# Antibody Fv variants against a SnoaL-like domain-containing protein from Bacteroidota

Target sequence: METMNLPEVVSELVKAQNRHDSIVYANCFAETAVVVDEGQTYNGRTEIERWIKNANENYKIIMKPVRYTETGLTGVLSAEVSGSFDGSPLVLHYHLVFIDGFIQSLKVSI

Starting Fv: VH: EVTLKESGPALVKPTQTLTLTCTFSGFSLSDGYFQAGWIRQPPGKALEWLANIDYDDNKDYNPSLKNRLTISKDTSKNQVVLTMTNMDPVDTATYYCARVLYGLLIVWGQGTMVTVSS VL: DIQMTQSPSSLSASVGDRVTITCLASEDIDHYLAWYQQKPGKAPKLLIYAADYLQSGVPSRFSGSGSGTDYTLTISSLQPEDFATYYCQQVYTVPYTFGGGTKVEIK

In silico complex, binder last:
């Protein structure tokens, strides 16, 4: 298992994901943050909270960090994502942009 | 343990409209995020992607076939439906439905062979 | 449309051989590439996604590599159950095109 240093907000995001705490998860994002996931766009904390709550309710998602790389105010978290979905586990890439210690944008991809 | 099964006619005549149904088992289309798609394979030839649909009714179509394809879902029957108009003998193929995740075809149905001839 | 050129179209190999199959995209697909295995009369099965990640349950003798436009599937020591047709697919942009396939036959 590789050692990695995650920014505090990214570490909080992973913990919130794994506790299925949609409120704490959404609070990792800036008020004006944007998430793009599977072609859908979620604007602001309220939509982001709803998005992750629904995903957790349907699939019981667990996130295991594999690699993190960072350049300036951007980062890519590679994580093994598991849950009650077919194809589990799947490695996904979380493309992050930060502002003032918050996540301003997240794009999830393979 | 999601499984998918295609159903529809084995034989259609040229110019007819083909309707194929993909029935999901082990997953309810009304209960969560999903994406599904259709792929075909002419005998002895390569795979060709046709269309995708997601839980929020967003759709993508192969542009070369866009005017002929309609993809839809019927959550009350746990089905995804593909309609293809103006069938031609070149459309003879095995048609597959699949569960899609981030563009990946993670679970495939067994396929159904559709022959288009007079 | 992004064209996927797969080579060779067929090959003959013996159990234990190292097999390499290539897939060339007509434009940069940034690792948005999947590999599928299809046995006769069966639906395809996902082997590798994002160019180099093995799907759950896929033996470690399978590996993927590449970036940009050039991608490779490798079977390090071919087994009897690996004789099949292999397809690449780009999942970067619509239409999600497949390569022409590579048939791997027993020698």
């Amino acid at each position: 298992m590789e050692t990695m240093n995650l920014p505090e907000v990214v570490s909080e995001l992973v913990k919130a994901q794994n506790r299925h705490d949609s409120i704490v998860y959404a609070n990792c994002f800036a008020e004006t943050a944007v998430v793009v996931d599977e072609g859908q766009t979620y604007n602001g904390r309220t939509e982001i909270e709803r998005w992750i709550k629904n995903a957790n309710e349907n699939y019981k998602i667990i996130m295991k960090p594999v690699r993190y790389t960072e350049t300036g105010l951007t980062g890519v978290l590679s994580a093994e994502v598991s849950g009650s979905f077919d194809g589990s586990p799947l490695v996904l890439h979380y493309h992050l942009v930060f502002i003032d210690g918050f996540i301003q944008s997240l794009k999830v991809s393979i | 343990e999601v499984t998918l099964k295609e159903s529809g006619p084995a034989l259609v005549k040229p110019t007819q409209t083909l309707t194929l149904t993909c029935t999901f088992s082990g997953f309810s289309l009304s209960d969560g995020y999903f994406q599904a798609g259709w792929i075909r394979q002419p005998p002895g030839k390569a795979l060709e992607w046709l269309a995708n649909i997601d839980y929020d009714d967003n759709k993508d179509y192969n542009p070369s076939l866009k005017n002929r394809l309609t993809i839809s879902k019927d959550t009350s029957k746990n089905q995804v439906v593909l309609t293809m108009t103006n069938m031609d003998p070149v459309d003879t193929a095995t048609y597959y439905c699949a569960r899609v995740l981030y563009g990946l075809l993670i679970v495939w149905g067994q396929g159904t062979m559709v022959t288009v001839s007079s | 449309d992004i064209q996927m050129t797969q080579s060779p179209s067929s090959l003959s190999a013996s159990v234990g051989d190292r097999v390499t199959i290539t897939c060339l995209a007509s434009e940069d697909i940034d690792h948005y590439l999947a590999w599928y295995q299809q046995k006769p009369g069966k639906a395809p099965k996902l082997l590798i996604y994002a160019a180099d990640y093995l799907q759950s349950g896929v033996p470690s003798r399978f590996s993927g590599s590449g970036s940009g436009t050039d991608y490779t599937l490798t079977i390090s020591s071919l087994q009897p159950e690996d004789f099949a047709t292999y397809y690449c697919q780009q999942v970067y942009t619509v239409p999600y095109t497949f390569g022409g396939g590579t048939k791997v036959e027993i020698k």

The site centered on target Asp37 and Glu38 and a hydrophobic patch of Phe85, Leu90, Leu92, Val108 and Ile110, all met by CDR-H3. The other heavy-chain loops reached the target strand bearing Gln40 and Tyr42 and the helical stretch from Trp51 to Tyr59. The light chain lay along target Val91, His93 and Ser109. Residues are numbered sequentially along each chain, not by an antibody scheme.

All structures and outcomes here were computed, and none was verified by measurement. Each trial was made on, and compared with, the working design, meaning the best variant up to that point.

## Trial 1

Valine went in place of heavy-chain Leu104, and isoleucine in place of light-chain Val91. The leucine had rested against target Ile110, which the light-chain valine only grazed. The pair ranked far worse and was dropped. The variant could not be placed reliably on the target, so the cause stayed unclear, though the fit around Ile110 may be sensitive to side-chain shape.

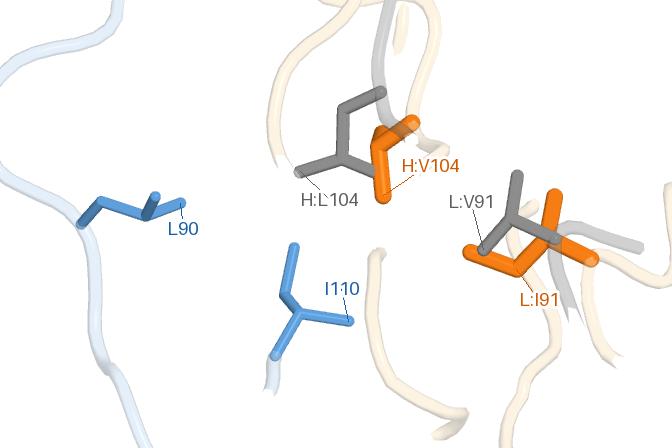
Heavy-chain Leu104 to valine and light-chain Val91 to isoleucine near target Leu90 and Ile110, with old side chains gray, new ones orange and target residues blue. Throughout, dashed lines are the polar contacts of just the one model drawn; a bond that most other predictions lack is treated as absent in the text.

## Trial 2

This trial put threonine in place of heavy-chain Asp56, which skimmed target Gln40, and phenylalanine in place of heavy-chain Leu101, which lay against target Phe85 and Leu90. The variant was predicted to bind far more weakly, and the starting design stayed. No dependable binding geometry emerged. The larger ring may have crowded the hydrophobic patch, but neither mutation was tested alone.

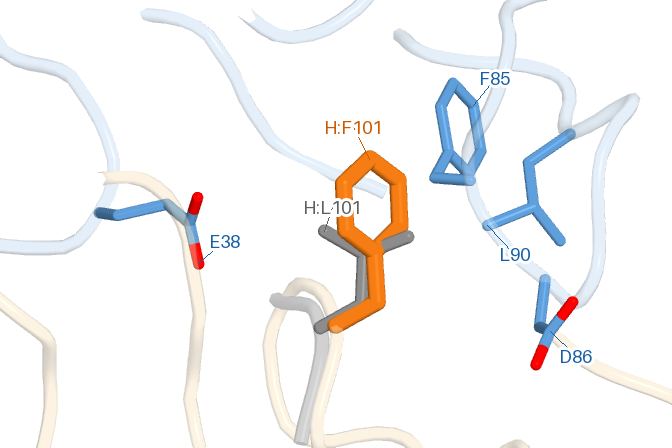
Phenylalanine in place of heavy-chain Leu101, with target Glu38, Phe85, Asp86 and Leu90.

## Trial 3

Isoleucine was tried in place of light-chain Tyr53, a CDR-L2 residue that leaned on target Val91 and His93 and hydrogen-bonded to the histidine. The predicted effect was negative, so tyrosine was retained. The new contacts were uncertain, but isoleucine has neither a flat ring nor a hydroxyl, and probably suited this strand less well.

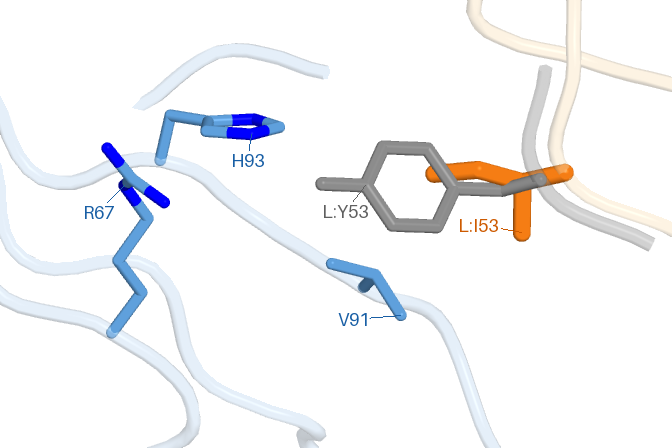
Isoleucine in place of light-chain Tyr53, with target Arg67, Val91 and His93.

## Trial 4

Valine in place of heavy-chain Tyr55 was combined with leucine in place of light-chain Gln55. The tyrosine had hydrogen-bonded to target Tyr42, while the glutamine brushed target Gly87 and Leu90. This variant ranked better and became the working design.

The new leucine settled against Gly87, whereas the valine made no consistent contact. Heavy-chain Tyr33 lost its packing with target Asn54, as did heavy-chain Tyr102 with target Leu90. A nonpolar side chain may cover the exposed backbone at Gly87 well, but the gain could have come from either mutation.

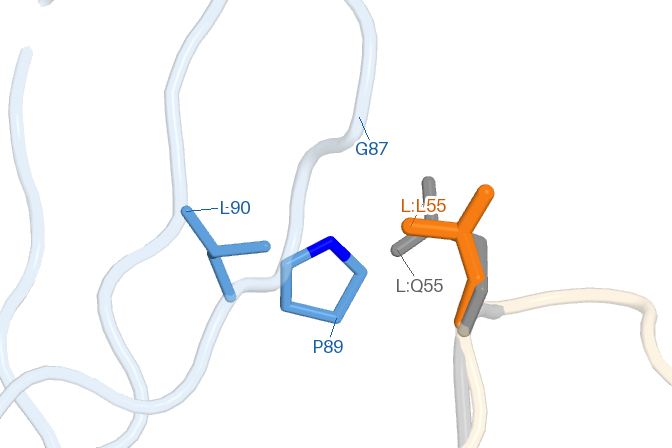
Leucine in place of light-chain Gln55, with target Gly87, Pro89 and Leu90.

## Trial 5

Glutamine went in place of heavy-chain Leu101, the CDR-H3 residue seated on target Phe85 and Leu90. The mutation was predicted to destabilize the complex greatly and was discarded. Glutamine made only glancing contact with target Glu38, Phe85 and Asp86. Its amide was probably a poor match for a hydrophobic surface that offers little in return for shedding water.

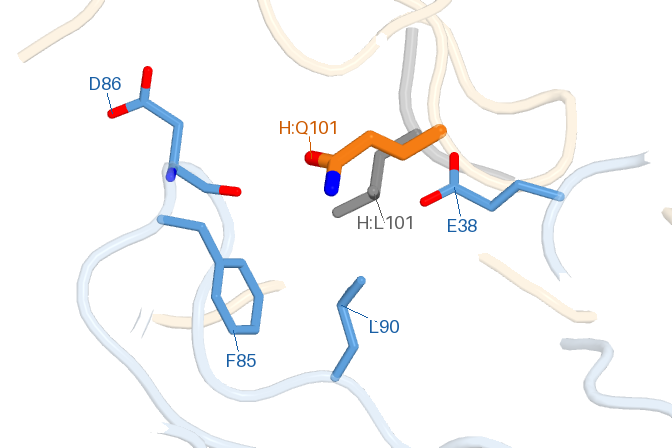
Glutamine in place of heavy-chain Leu101, with target Glu38, Phe85, Asp86 and Leu90.

## Trial 6

Asparagine was put in place of heavy-chain Tyr102 in CDR-H3. The tyrosine hydrogen-bonded to target Asp37 and nestled among Asp37, Glu38, Leu92, Val108 and Ile110. The variant ranked far worse and was set aside. Its position on the target was unresolved. Asparagine can form hydrogen bonds, but was likely too short and polar to span both the acidic and hydrophobic residues.

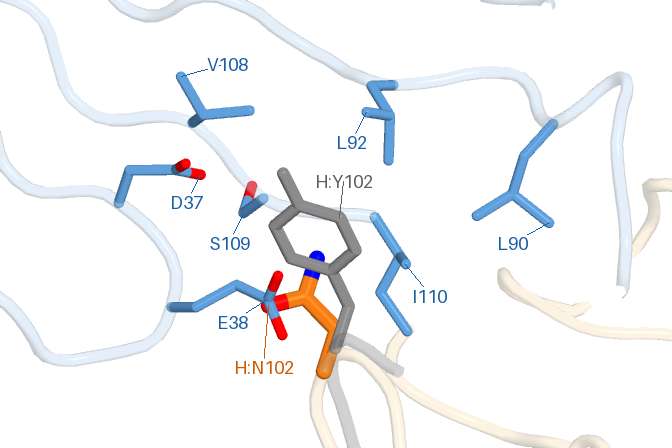
Asparagine in place of heavy-chain Tyr102, overlaid on the working design's pose, with target Asp37, Glu38, Leu92, Val108 and Ile110.

## Trial 7

This trial used isoleucine in place of light-chain Tyr49, a framework residue that touched target Leu90 and hydrogen-bonded to the backbone of target Val91. Predicted binding was far weaker, and the working design stood. No trustworthy arrangement of the complex resulted. Isoleucine's side chain cannot make that hydrogen bond, which may have helped hold the light chain against the strand.

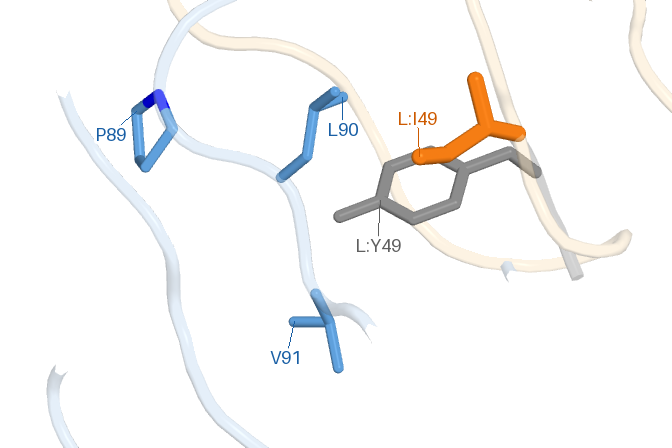
Isoleucine in place of light-chain Tyr49, with target Pro89, Leu90 and Val91.

## Trial 8

Isoleucine went in place of heavy-chain Gly32, a CDR-H1 residue in marginal contact with target Asn58. The mutation was predicted to be beneficial and was carried forward. Isoleucine only brushed target Gln40, Tyr42, Trp51 and Ala55, but neighboring heavy-chain Tyr33 gained packing and a hydrogen bond with target Asp37. The benefit may have been indirect, since replacing a flexible glycine can steady a loop and reposition the residue next door.

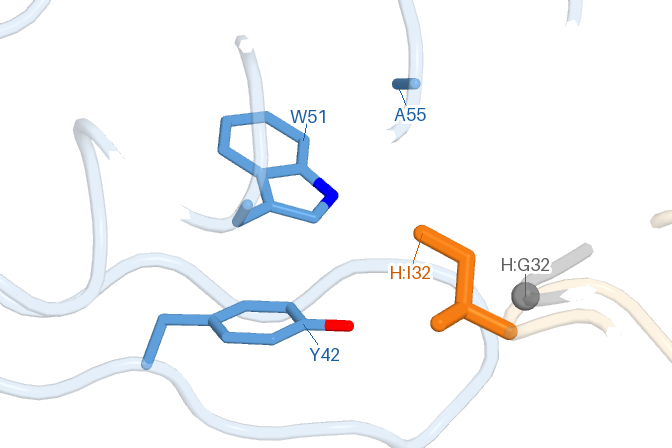
Isoleucine in place of heavy-chain Gly32, with target Tyr42, Trp51 and Ala55.

## Trial 9

The light chain received isoleucine in place of Tyr49 and histidine in place of Leu55. The tyrosine had engaged target Leu90 and the Val91 backbone, and the leucine had covered target Gly87. The predicted effect was strongly negative, and neither was kept.

Isoleucine still met Leu90 and histidine still met Gly87, but the backbone hydrogen bond was gone. Added heavy-chain packing, from Ile32 and Tyr33 to target Ala55 and from Tyr102 to Leu90, did not compensate. Given trial 7, losing the tyrosine was probably enough to explain the result.

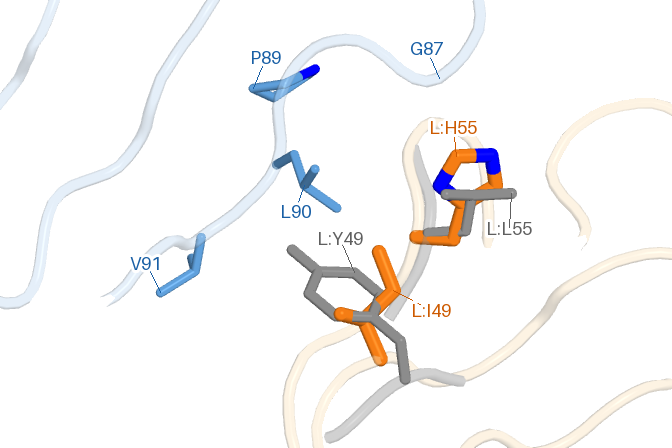
Light-chain Tyr49 to isoleucine and Leu55 to histidine, with target Gly87, Pro89, Leu90 and Val91.

## Trial 10

Alanine was put in place of heavy-chain Ser30, which had no lasting target contact, and phenylalanine in place of light-chain Leu55, which sat on target Gly87. Together they were predicted to be neutral, leaving the working design unchanged.

Alanine also lacked a steady contact, and phenylalanine kept the one with Gly87. Heavy-chain Tyr102 regained target Leu90, and light-chain Ser56 hydrogen-bonded to the backbone of target Ser88, with no net benefit. The surface at Gly87 seemed to accept a larger nonpolar group.

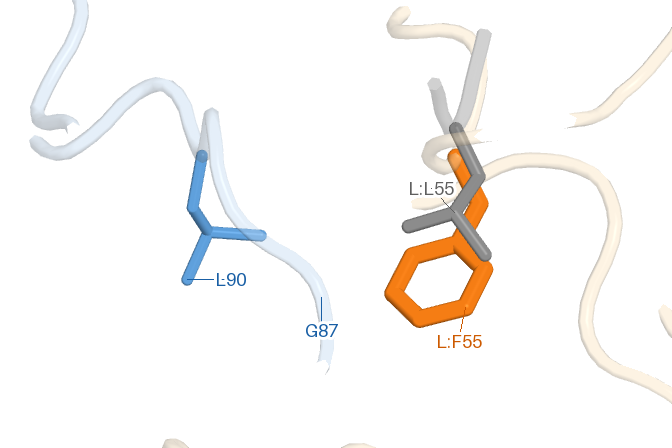
Phenylalanine in place of light-chain Leu55, with target Gly87 and Leu90.

## Trial 11

Lysine in place of heavy-chain Tyr102 was paired with isoleucine in place of light-chain Leu55, the partner of target Gly87. The tyrosine bridged target Asp37 and the hydrophobic patch, with its backbone hydrogen-bonded to target Glu38. The pair ranked far worse and was not adopted.

Lysine formed salt bridges with Asp37 and Glu38, and heavy-chain Arg99 regained one with target Asp86. However, the lysine missed target Val108, and the isoleucine left Gly87 and merely grazed target Leu90. Lost packing at either position may have outweighed the new charge pairs.

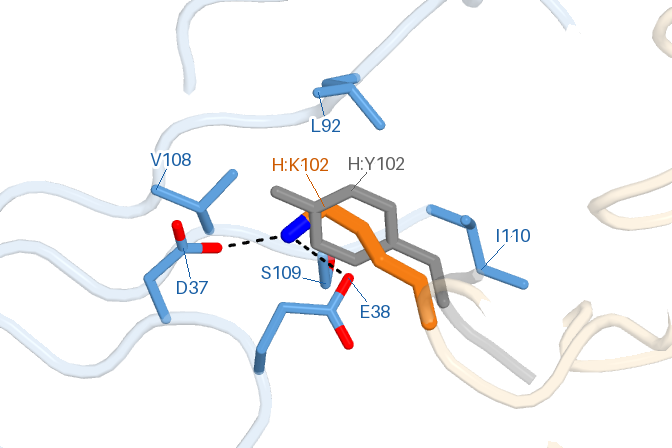
Lysine in place of heavy-chain Tyr102, with target Asp37, Glu38, Leu92, Val108 and Ile110.

## Trial 12

Arginine alone went in place of heavy-chain Tyr102, whose ring lay between target Asp37 and Glu38 and the hydrophobic patch. The mutation was predicted to be strongly deleterious, so tyrosine stayed.

Arginine paired with both acids and still touched target Leu92 and Ile110, while heavy-chain Tyr33 gained contact with target Ala55. The Val108 contact and the backbone hydrogen bond to Glu38 were lost. Complementary charge apparently could not replace the ring's fit, perhaps because burying charged groups is costly.

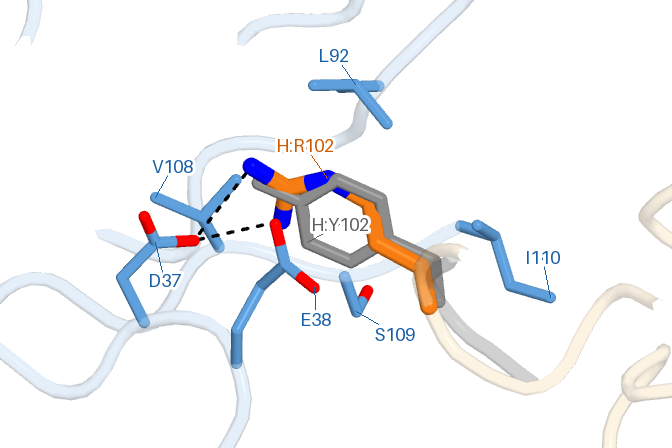
Arginine in place of heavy-chain Tyr102, with target Asp37, Glu38, Leu92, Val108 and Ile110.

## Trial 13

Serine was tried in place of heavy-chain Asp56 in CDR-H2, which by now lay against target Gln40 and hydrogen-bonded to it. The variant was predicted to bind more tightly and became the working design. Serine kept the hydrogen bond with less packing, so contacts alone did not explain the gain. Removing a negative charge facing an acidic site may have helped.

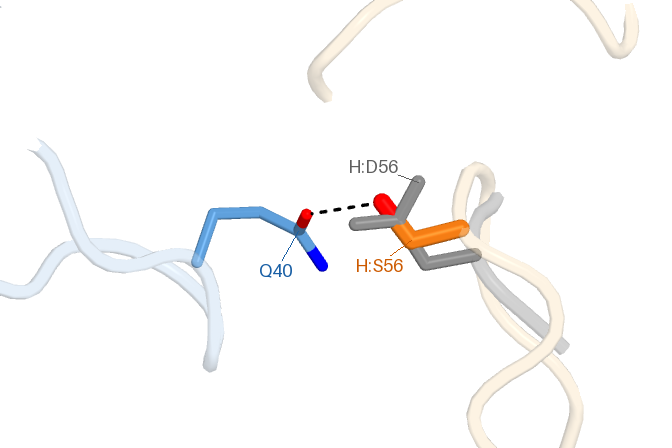
Serine in place of heavy-chain Asp56, with target Gln40.

## Trial 14

Glycine went in place of heavy-chain Tyr102, which still contacted target Asp37, Glu38, Leu92, Val108 and Ile110. The variant ranked far worse and was dropped. Its contacts could not be assigned with confidence. Removing the side chain presumably left that surface uncovered and may have loosened CDR-H3.

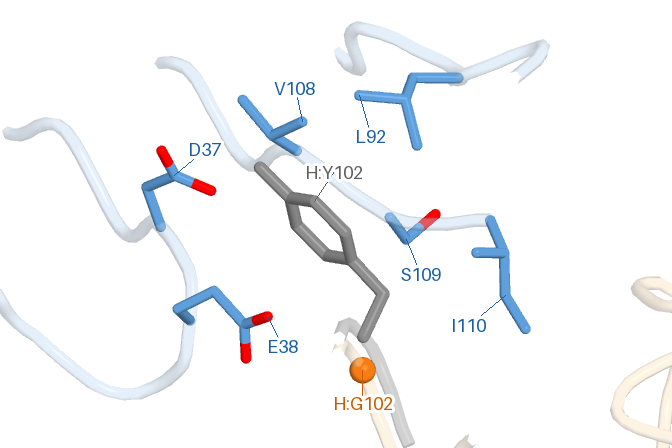
Glycine in place of heavy-chain Tyr102, overlaid on the working design's pose, with target Asp37, Glu38, Leu92, Val108 and Ile110.

## Trial 15

Phenylalanine was put in place of light-chain Tyr32, a CDR-L1 residue that hydrogen-bonded to target Ser109 and rested on target Ile110. The variant ranked about the same and was not carried forward. The new ring lay against both residues without the hydrogen bond, and heavy-chain Ile32 gained contact with target Asn54. The hydroxyl therefore seemed dispensable here.

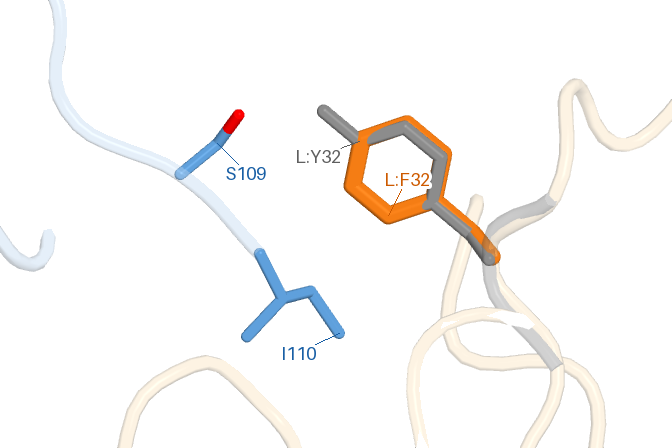
Phenylalanine in place of light-chain Tyr32, with target Ser109 and Ile110.

## Trial 16

This trial combined aspartate in place of heavy-chain Tyr33 with asparagine in place of light-chain Tyr53. Tyr33 hydrogen-bonded to target Asp37 and Trp51 and pressed against Asp37, Glu38 and Tyr59, while Tyr53 covered target Val91. The mutations were predicted to destabilize the complex severely and were discarded.

Aspartate contacted and hydrogen-bonded to Tyr59 but sat close to the like charge of Glu38, and asparagine scarcely reached Val91. Heavy-chain Asp31 lost its packing with Tyr59 and light-chain Tyr32 its bond to target Ser109, although heavy-chain Ile32 gained target Asn54. Repulsion and lost aromatic surface were both plausible causes.

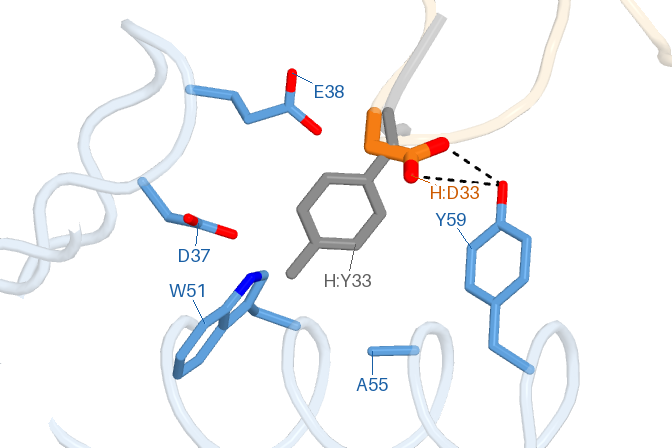
Aspartate in place of heavy-chain Tyr33, with target Asp37, Glu38, Trp51, Ala55 and Tyr59.

## Trial 17

The heavy chain received threonine in place of Arg99, then only lightly touching target Tyr59, and glutamate in place of Tyr102, which spanned target Asp37, Glu38 and the hydrophobic patch. The variant was predicted to bind far more weakly, and the working design was retained. No reliable complex emerged. Glutamate would probably be repelled by the two acids, though its effect was not separated from that of the threonine.

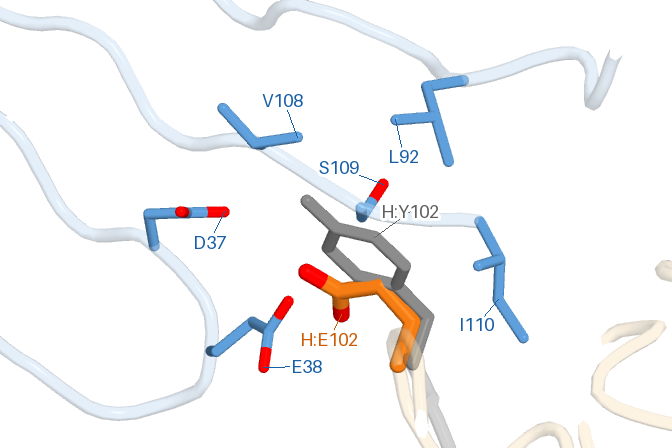
Glutamate in place of heavy-chain Tyr102, with target Asp37, Glu38, Leu92, Val108 and Ile110.

## The final design

The best variant was that of trial 13, which ranked far better than the start. It carried heavy-chain Ile32, Val55 and Ser56 and light-chain Leu55. In its confidently modelled interface, heavy-chain Val55 lay against target Gln40.

Final Fv: VH: EVTLKESGPALVKPTQTLTLTCTFSGFSLSDIYFQAGWIRQPPGKALEWLANIDVSDNKDYNPSLKNRLTISKDTSKNQVVLTMTNMDPVDTATYYCARVLYGLLIVWGQGTMVTVSS VL: DIQMTQSPSSLSASVGDRVTITCLASEDIDHYLAWYQQKPGKAPKLLIYAADYLLSGVPSRFSGSGSGTDYTLTISSLQPEDFATYYCQQVYTVPYTFGGGTKVEIK

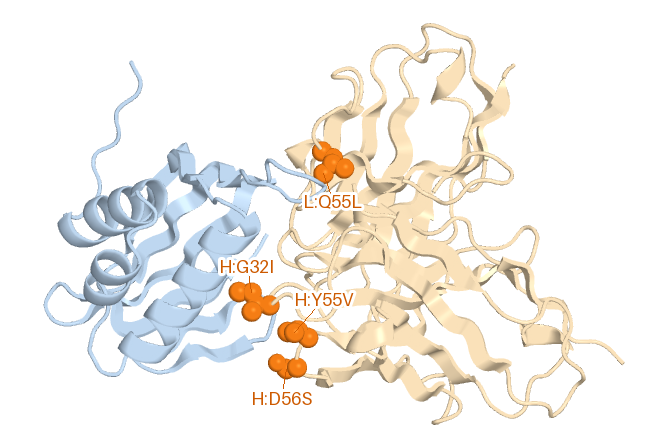
The final complex, with the target pale blue, the binder pale orange and side chains that differ from the start as orange spheres.

## What the predictions favored

At the center, the predictions favored tyrosine at heavy-chain 102, whose hydroxyl and ring could serve target Asp37 and the hydrophobic patch together. Every variant with a small, polar or charged replacement ranked far worse, even with new salt bridges. Leucine was preferred at heavy-chain 101, against target Phe85 and Leu90, and tyrosine over isoleucine at light-chain 49 and 53, along the target's Val91 strand. Heavy-chain Tyr33 and Leu104 also appeared worth keeping, though they were changed only in pairs.

The gains came around this core, from isoleucine at heavy-chain 32, a small neutral hydrogen-bonding residue at heavy-chain 56, and nonpolar residues introduced together at position 55 of both chains. Light-chain 32 accepted tyrosine or phenylalanine. The predictions argued against polar groups on the hydrophobic patch, against trading aromatic packing for charge and, less certainly, against acidic side chains near target Asp37 and Glu38.